Reshaping a minibinder for the urease accessory protein UreE

The starting design is a helical minibinder of 69 residues that rests its third and fourth helices on the strands and loops of cyanobacterial UreE. All structures and binding effects described here are computed, and none has been measured.

Target sequence: MALELTHRLPPNEQTIAHFSLSLTAEERTRSRHYFETAEGQGLYLRLPRGTMLRHGDLLRSSDEVTWVRILAKPEPVMTVMAHTPLDLLRGAYHLGNRHVPLEVKATYLRLSPDPVLRVMLDQLGLHVIETIAPFEPETGAYGHSPAHSHEPEHTRDRQHRP

Starting binder: DRYEEALARVARELGANPGELEEFRRRDSRFARIFRKNYLAALEAGDREALADLLEVFKQPFARWLAQR

Structure prediction before any mutation:
Amino acid sequence: MALELTHRLPPNEQTIAHFSLSLTAEERTRSRHYFETAEGQGLYLRLPRGTMLRHGDLLRSSDEVTWVRILAKPEPVMTVMAHTPLDLLRGAYHLGNRHVPLEVKATYLRLSPDPVLRVMLDQLGLHVIETIAPFEPETGAYGHSPAHSHEPEHTRDRQHRP
Amino acid sequence: DRYEEALARVARELGANPGELEEFRRRDSRFARIFRKNYLAALEAGDREALADLLEVFKQPFARWLAQR
């Protein structure tokens, strides 16, 4: 029997989750969607449209007795390193200019694999390493998903981009 | 040397001997230099999360190189 999950709460170490749901970055943009846990438990996510899920977020069932913890699923990424911090900042600037969903850290950047962007990053003198890792791109300054315009993109009069 | 100890631990996790670690670093010396510089910066900053992330960034290409030899 699938559970309906209707509430999202921030991480809380004291909450014991009954299930974990391991999702890629793209999957974590799907606020109204069906997923299955590794154990085969079906979950209907029925969260407000536009809800973005982060690693550690807790979802609660409609009857309030079941908790599910969201985990960032390791996935293919390009991890970008630089000789200098300035070069890394320039890389982030150029990728942001193209609205690329980007994880930003002091010592590296992460993005989904993209052969065209790999060439650009190489030409900028950055070192690109393909890894399997959790991917948590920056949210927009106002909390919108940067580049995952969902398909139900929907008909909102305000377009989200980021 | 905490950098060398950390990489030695990565090598042991992968079942690699010290000679294999040295060969990998020599074969991809640009990556090795970039990695070392960034790892030392994270050590100086005391950024434990960055240190763990960086070691994984090293471990995966090293593991691939070991599997392909």

From helix 3, the binder's Phe31 and Ile34 cover a patch formed by the target's Met81, His83, His127 and Ile129, while Lys37 and Asn38 hydrogen bond to the backbone of target His83 and Ala82. Along helix 4, Asp53, Leu54 and Val57 meet the target's Tyr108, Thr107 and Thr79, respectively. Farther on, Gln60, Pro61 and Arg64 follow the target strand from Ile129 to Ile132.

The first trial, D53L+Q60N, is expected to give a much weaker binder. Leu53 lies against the target's Lys105 and Tyr108 but cannot make the aspartate's hydrogen bond to that tyrosine. Asn60, shorter than glutamine, loses the bond to the backbone of target Ile132 and only grazes the strand. Either change could be responsible.

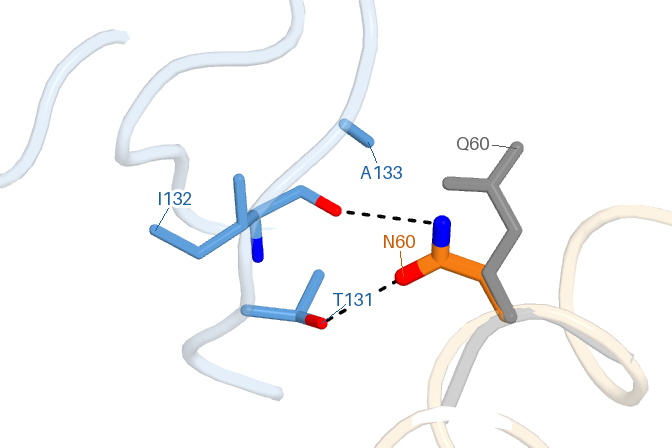
Q60N near target Thr131, Ile132 and Ala133, with the old binder laid onto the new pose, the old side chain in gray, the new in orange and target residues in blue. Dashes in these pictures mark polar contacts in a single prediction; the text follows the consensus of the predictions, so the two can differ.

D53Q is expected to reduce affinity. The glutamine still leans on the target's Tyr108, but its hydrogen bond goes to target Arg110 instead. With Arg110 and Lys105 nearby, a neutral amide may be a poor substitute for a negative charge.

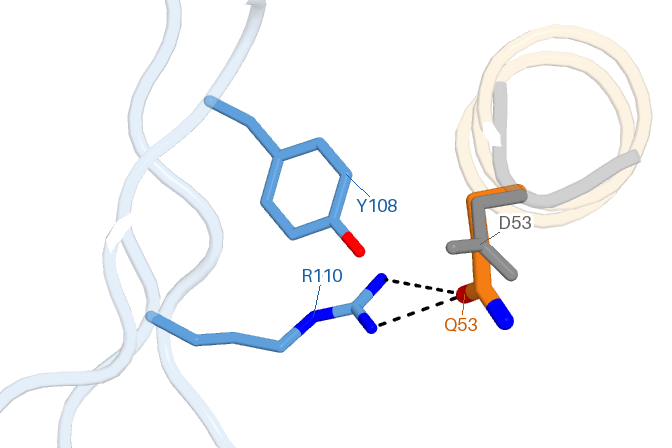
D53Q with the target's Tyr108 and Arg110.

With I34T+L54N, the design is far less likely to bind, by the model. Ile34 had rested on the target's Met81, His83 and His127, and Leu54 on Thr107. Both become more polar, and no reliable bound structure emerges. Lost hydrophobic packing is a plausible cause, though the two changes cannot be separated.

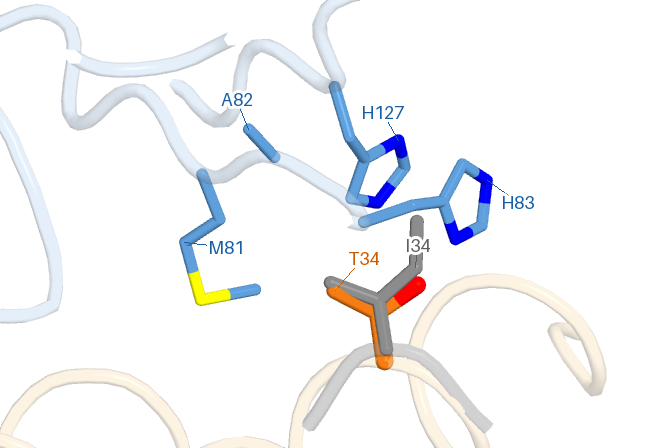
I34T with the target's Met81, Ala82, His83 and His127.

L54E alone is expected to reduce affinity sharply. It puts a charge where leucine met the target's Thr107, and again the model cannot place the binder with confidence. A carboxylate is costly to shield from water, so this position probably needs a nonpolar side chain, whether for the interface or for the binder's own fold.

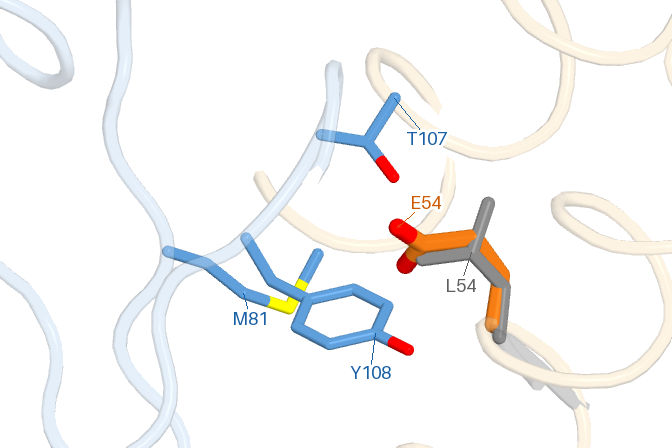
L54E, laid onto the earlier design's pose, with the target's Met81, Thr107 and Tyr108.

Next comes F31N, which is expected to be a weaker binder. The phenyl ring had spanned the target's His127 and Ile129, whereas asparagine touches and hydrogen bonds to His127 alone. The binder's Phe35 now contacts target Met81 and Ile129, but Pro61 loses Ile129. A new hydrogen bond apparently does not repay the loss of a broad nonpolar surface.

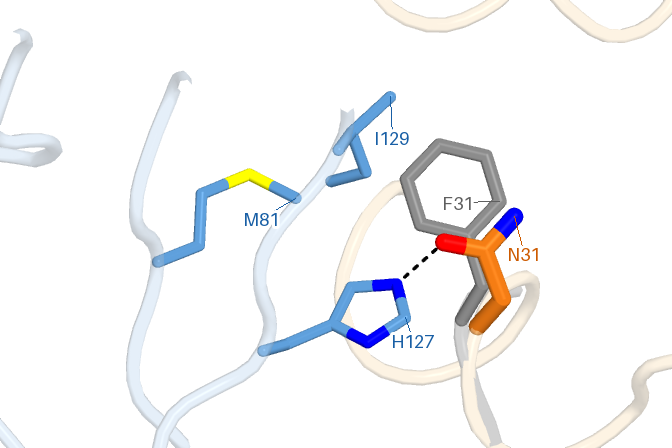
F31N with the target's Met81, His127 and Ile129.

The pair I34S+R64Q makes binding less likely, by the model. Little Ser34 keeps only the target's His127, letting go of Met81 and His83. Gln64 trades arginine's bond to the backbone of target Glu130 for hydrogen bonds to Thr131 and the Ile132 backbone, and binder Asp53 loses its bond to Tyr108. The thinner packing at 34 is a reasonable suspect, but it is not tested alone.

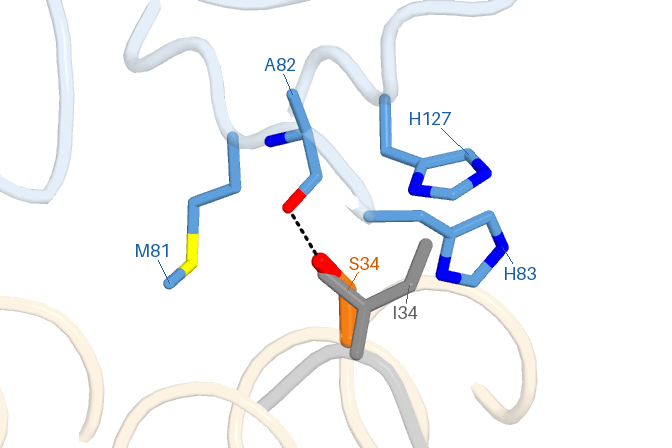
I34S with the target's Met81, Ala82, His83 and His127.

D53L by itself is expected to be a much weaker binder. Leucine stays against the target's Tyr108 with neither a hydrogen bond nor a charge to offer, and binder Asn38 slips off target Thr107. This change would be enough to account for the first trial, so the effect of Q60N remains unknown.

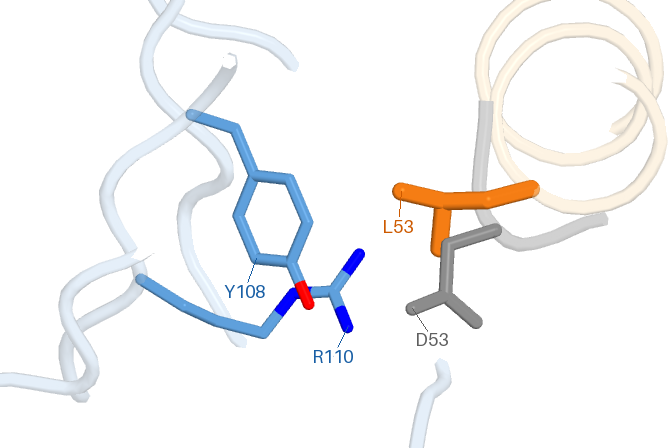
D53L with the target's Tyr108 and Arg110.

Q60E is expected to enhance affinity. The residue leaves the target's Thr131 and Ile132 to form a salt bridge with Arg110 and lie against Ala133. Elsewhere, binder Phe31 picks up target Met81 and Val57 picks up Tyr108, while the hydrogen bonds from Asp53 to Tyr108 and from Arg64 to Glu130 drop out. Glutamate is nearly the same shape as glutamine, which points to the charge as the likely benefit. This variant becomes the best design so far.

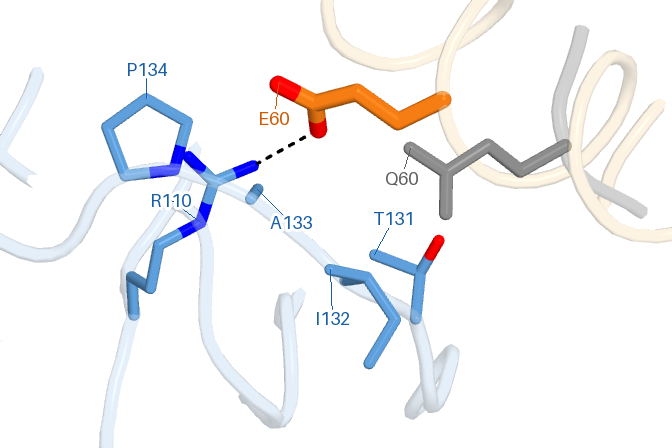
Q60E with the target's Arg110, Thr131, Ile132, Ala133 and Pro134.

Adding R30V is expected to give a stronger binder. Arginine and valine both sit against the target's His127 from helix 3, so the contacts do not explain the gain. A compact, neutral side chain may simply be easier to settle there than a long, charged one. Val30 is carried forward with Glu60.

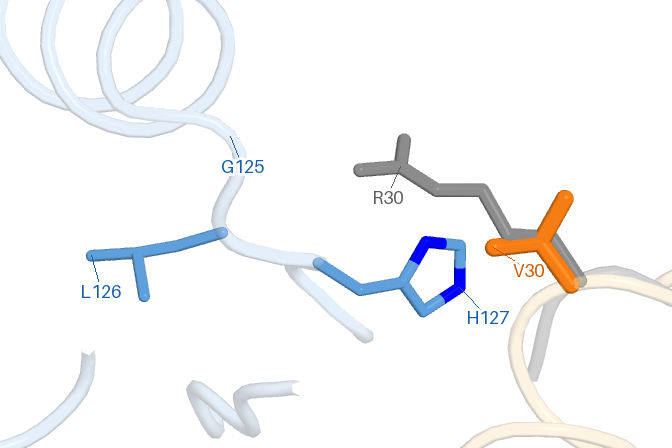
R30V with the target's Gly125, Leu126 and His127.

On that background, I34M is expected to reduce affinity. Methionine keeps isoleucine's partners on the target, Met81, His83 and His127, and also reaches Ala82. The extra contact brings no predicted benefit, perhaps because a flexible chain fits less snugly than a branched one and gives up more freedom on binding. Ile34 stays.

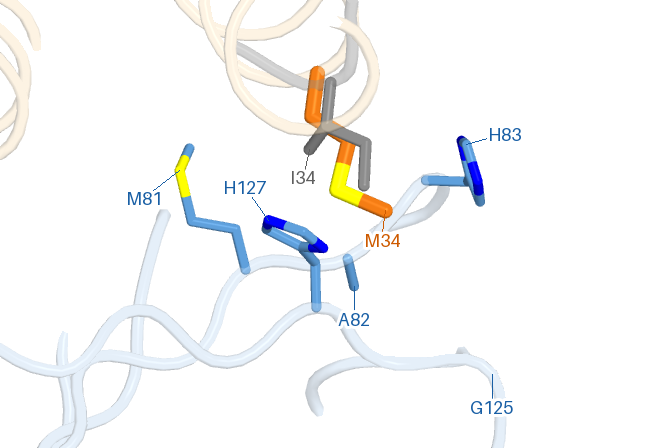
I34M with the target's Met81, Ala82, His83, Gly125 and His127.

R64T is expected to leave affinity about the same. In the best design so far, Arg64 again bonds to the backbone of target Glu130 and rests on Ile132. Threonine merely brushes Thr131 and Ile132, while binder Pro61 gains a contact with Thr131. The arginine's contacts therefore seem dispensable, although the change is not kept.

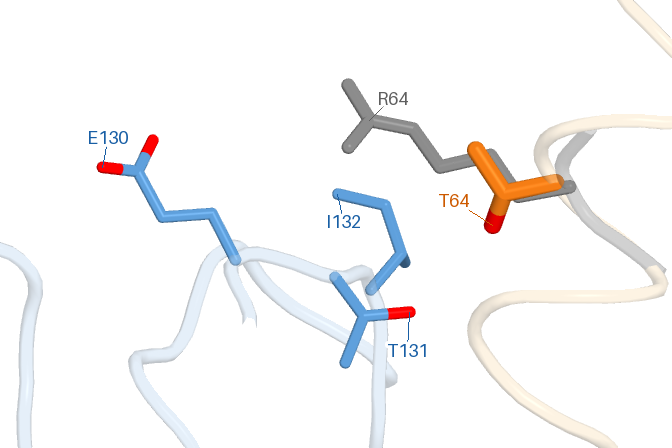
R64T with the target's Glu130, Thr131 and Ile132.

By the model, F35Y is much less likely to bind. Phe35, on helix 3, has only a glancing contact with the target's Met81, yet adding a hydroxyl leaves the complex without a dependable structure. So light a contact hardly explains this. The ring may occupy a tight, nonpolar space within the binder that cannot take a polar tip.

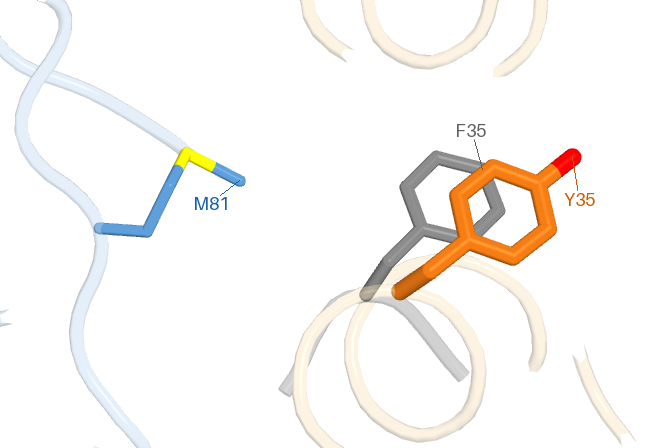
F35Y with the target's Met81.

A large drop in affinity is expected from F31D. Phe31 by now covers the target's Met81, His127 and Ile129, and with aspartate in its place the model finds no convincing way to dock the binder. Like asparagine, aspartate is too small to cover this patch, and it also brings a charge to a largely nonpolar surface.

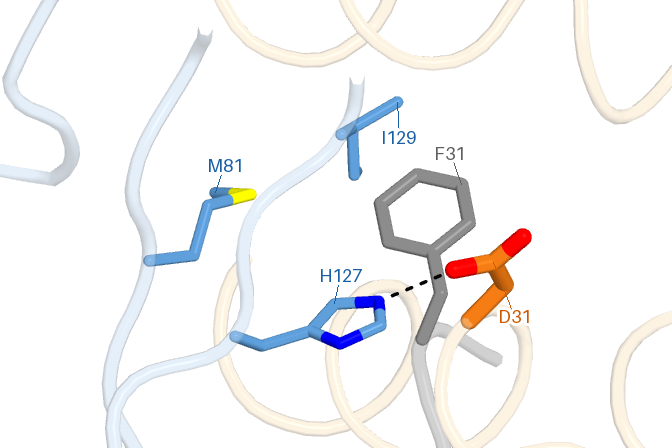
F31D with the target's Met81, His127 and Ile129.

F31Y is about as likely to bind as the best design so far, by the model. Tyrosine lies on the same target residues, Met81, His127 and Ile129. Taken with the asparagine and aspartate trials, this suggests that a broad ring is what matters at 31, and that a hydroxyl is tolerated here as it is not at 35. Phe31 is retained.

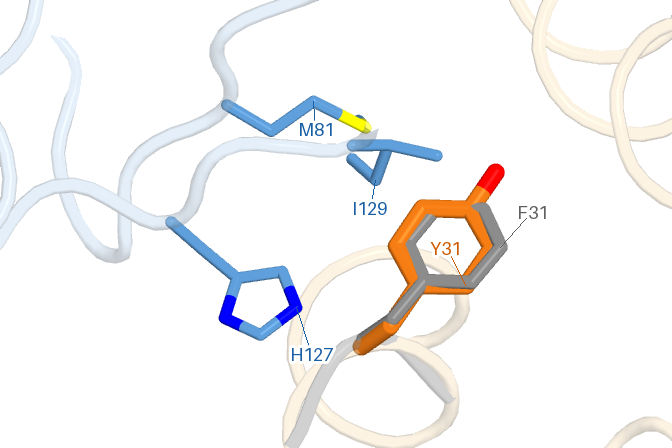
F31Y with the target's Met81, His127 and Ile129.

D53T+V57I is expected to produce a much weaker binder. Locally little differs, with Thr53 still on the target's Tyr108 and Ile57 still on Thr79 and Tyr108. However, binder Glu60 loses its salt bridge to Arg110 and returns to Thr131 and Ile132, and Pro61 comes off Ile129. The missing charge at 53 would fit earlier trials, but the added bulk at 57 could also be shifting helix 4.

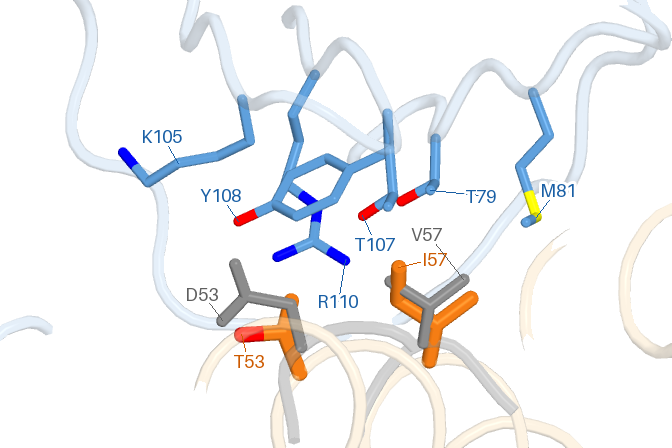
D53T+V57I with the target's Thr79, Met81, Lys105, Thr107, Tyr108 and Arg110.

N38R+D53E is expected to enhance affinity. Where Asp53 only leaned on the target's Tyr108, the longer Glu53 also lies along Lys105 and Thr107, hydrogen bonding to the backbone of Ala106 and Thr107 and to the Thr107 side chain. Arg38 gives up asparagine's contact with target Met81 and its bond to the Ala82 backbone, and rests on Pro85. Binder Val57 moves from Thr79 to Met81. A carboxylate that can reach the loop is an appealing explanation, but neither change is tested alone. Both are kept.

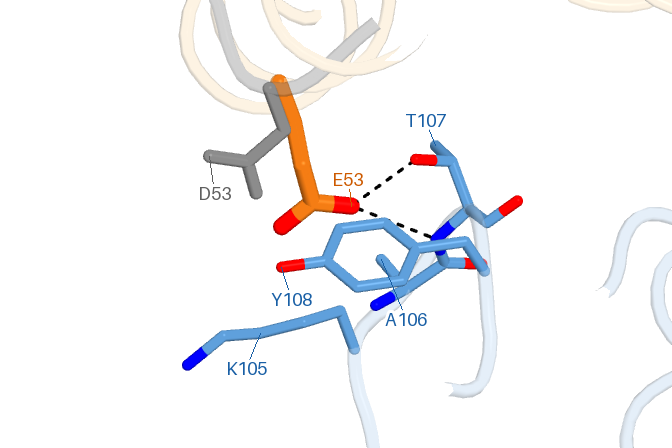
D53E with the target's Lys105, Ala106, Thr107 and Tyr108.

The best design overall carries R30V+N38R+D53E+Q60E. It is expected to be a much stronger binder than the starting design, and its interface is predicted with confidence.

Final binder: DRYEEALARVARELGANPGELEEFRRRDSVFARIFRKRYLAALEAGDREALAELLEVFKEPFARWLAQR

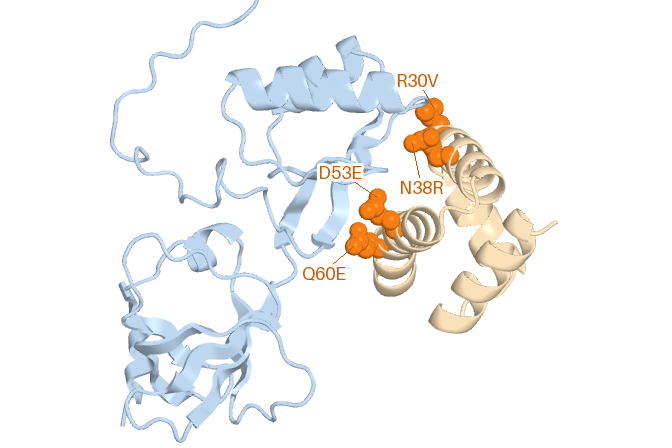
The whole final complex, with the target in pale blue, the binder in pale orange and the side chains that differ from the start as orange spheres.

Against this face of UreE, the predictions favor a nonpolar center with acidic side chains beside it. On binder helix 3, that means an aromatic ring at 31, phenylalanine or tyrosine, over the target's Met81 and Ile129. Isoleucine is preferred to methionine at 34, against Met81, His83 and His127, and valine to arginine at 30, beside His127. Lys37 keeps its bond to the target backbone but was never varied, and Arg38 is supported only in combination with Glu53.

On helix 4, the predictions favor glutamate at 60 to pair with the target's Arg110, and an acid at 53, where glutamate reaches the loop from Lys105 to Tyr108. Leu54 and Val57 supply the nonpolar packing between them, while position 64 accepts threonine as readily as arginine. The modelled outcomes argue against small polar residues at 31, a hydroxyl on the ring at 35, a neutral side chain at 53 and a negative charge at 54.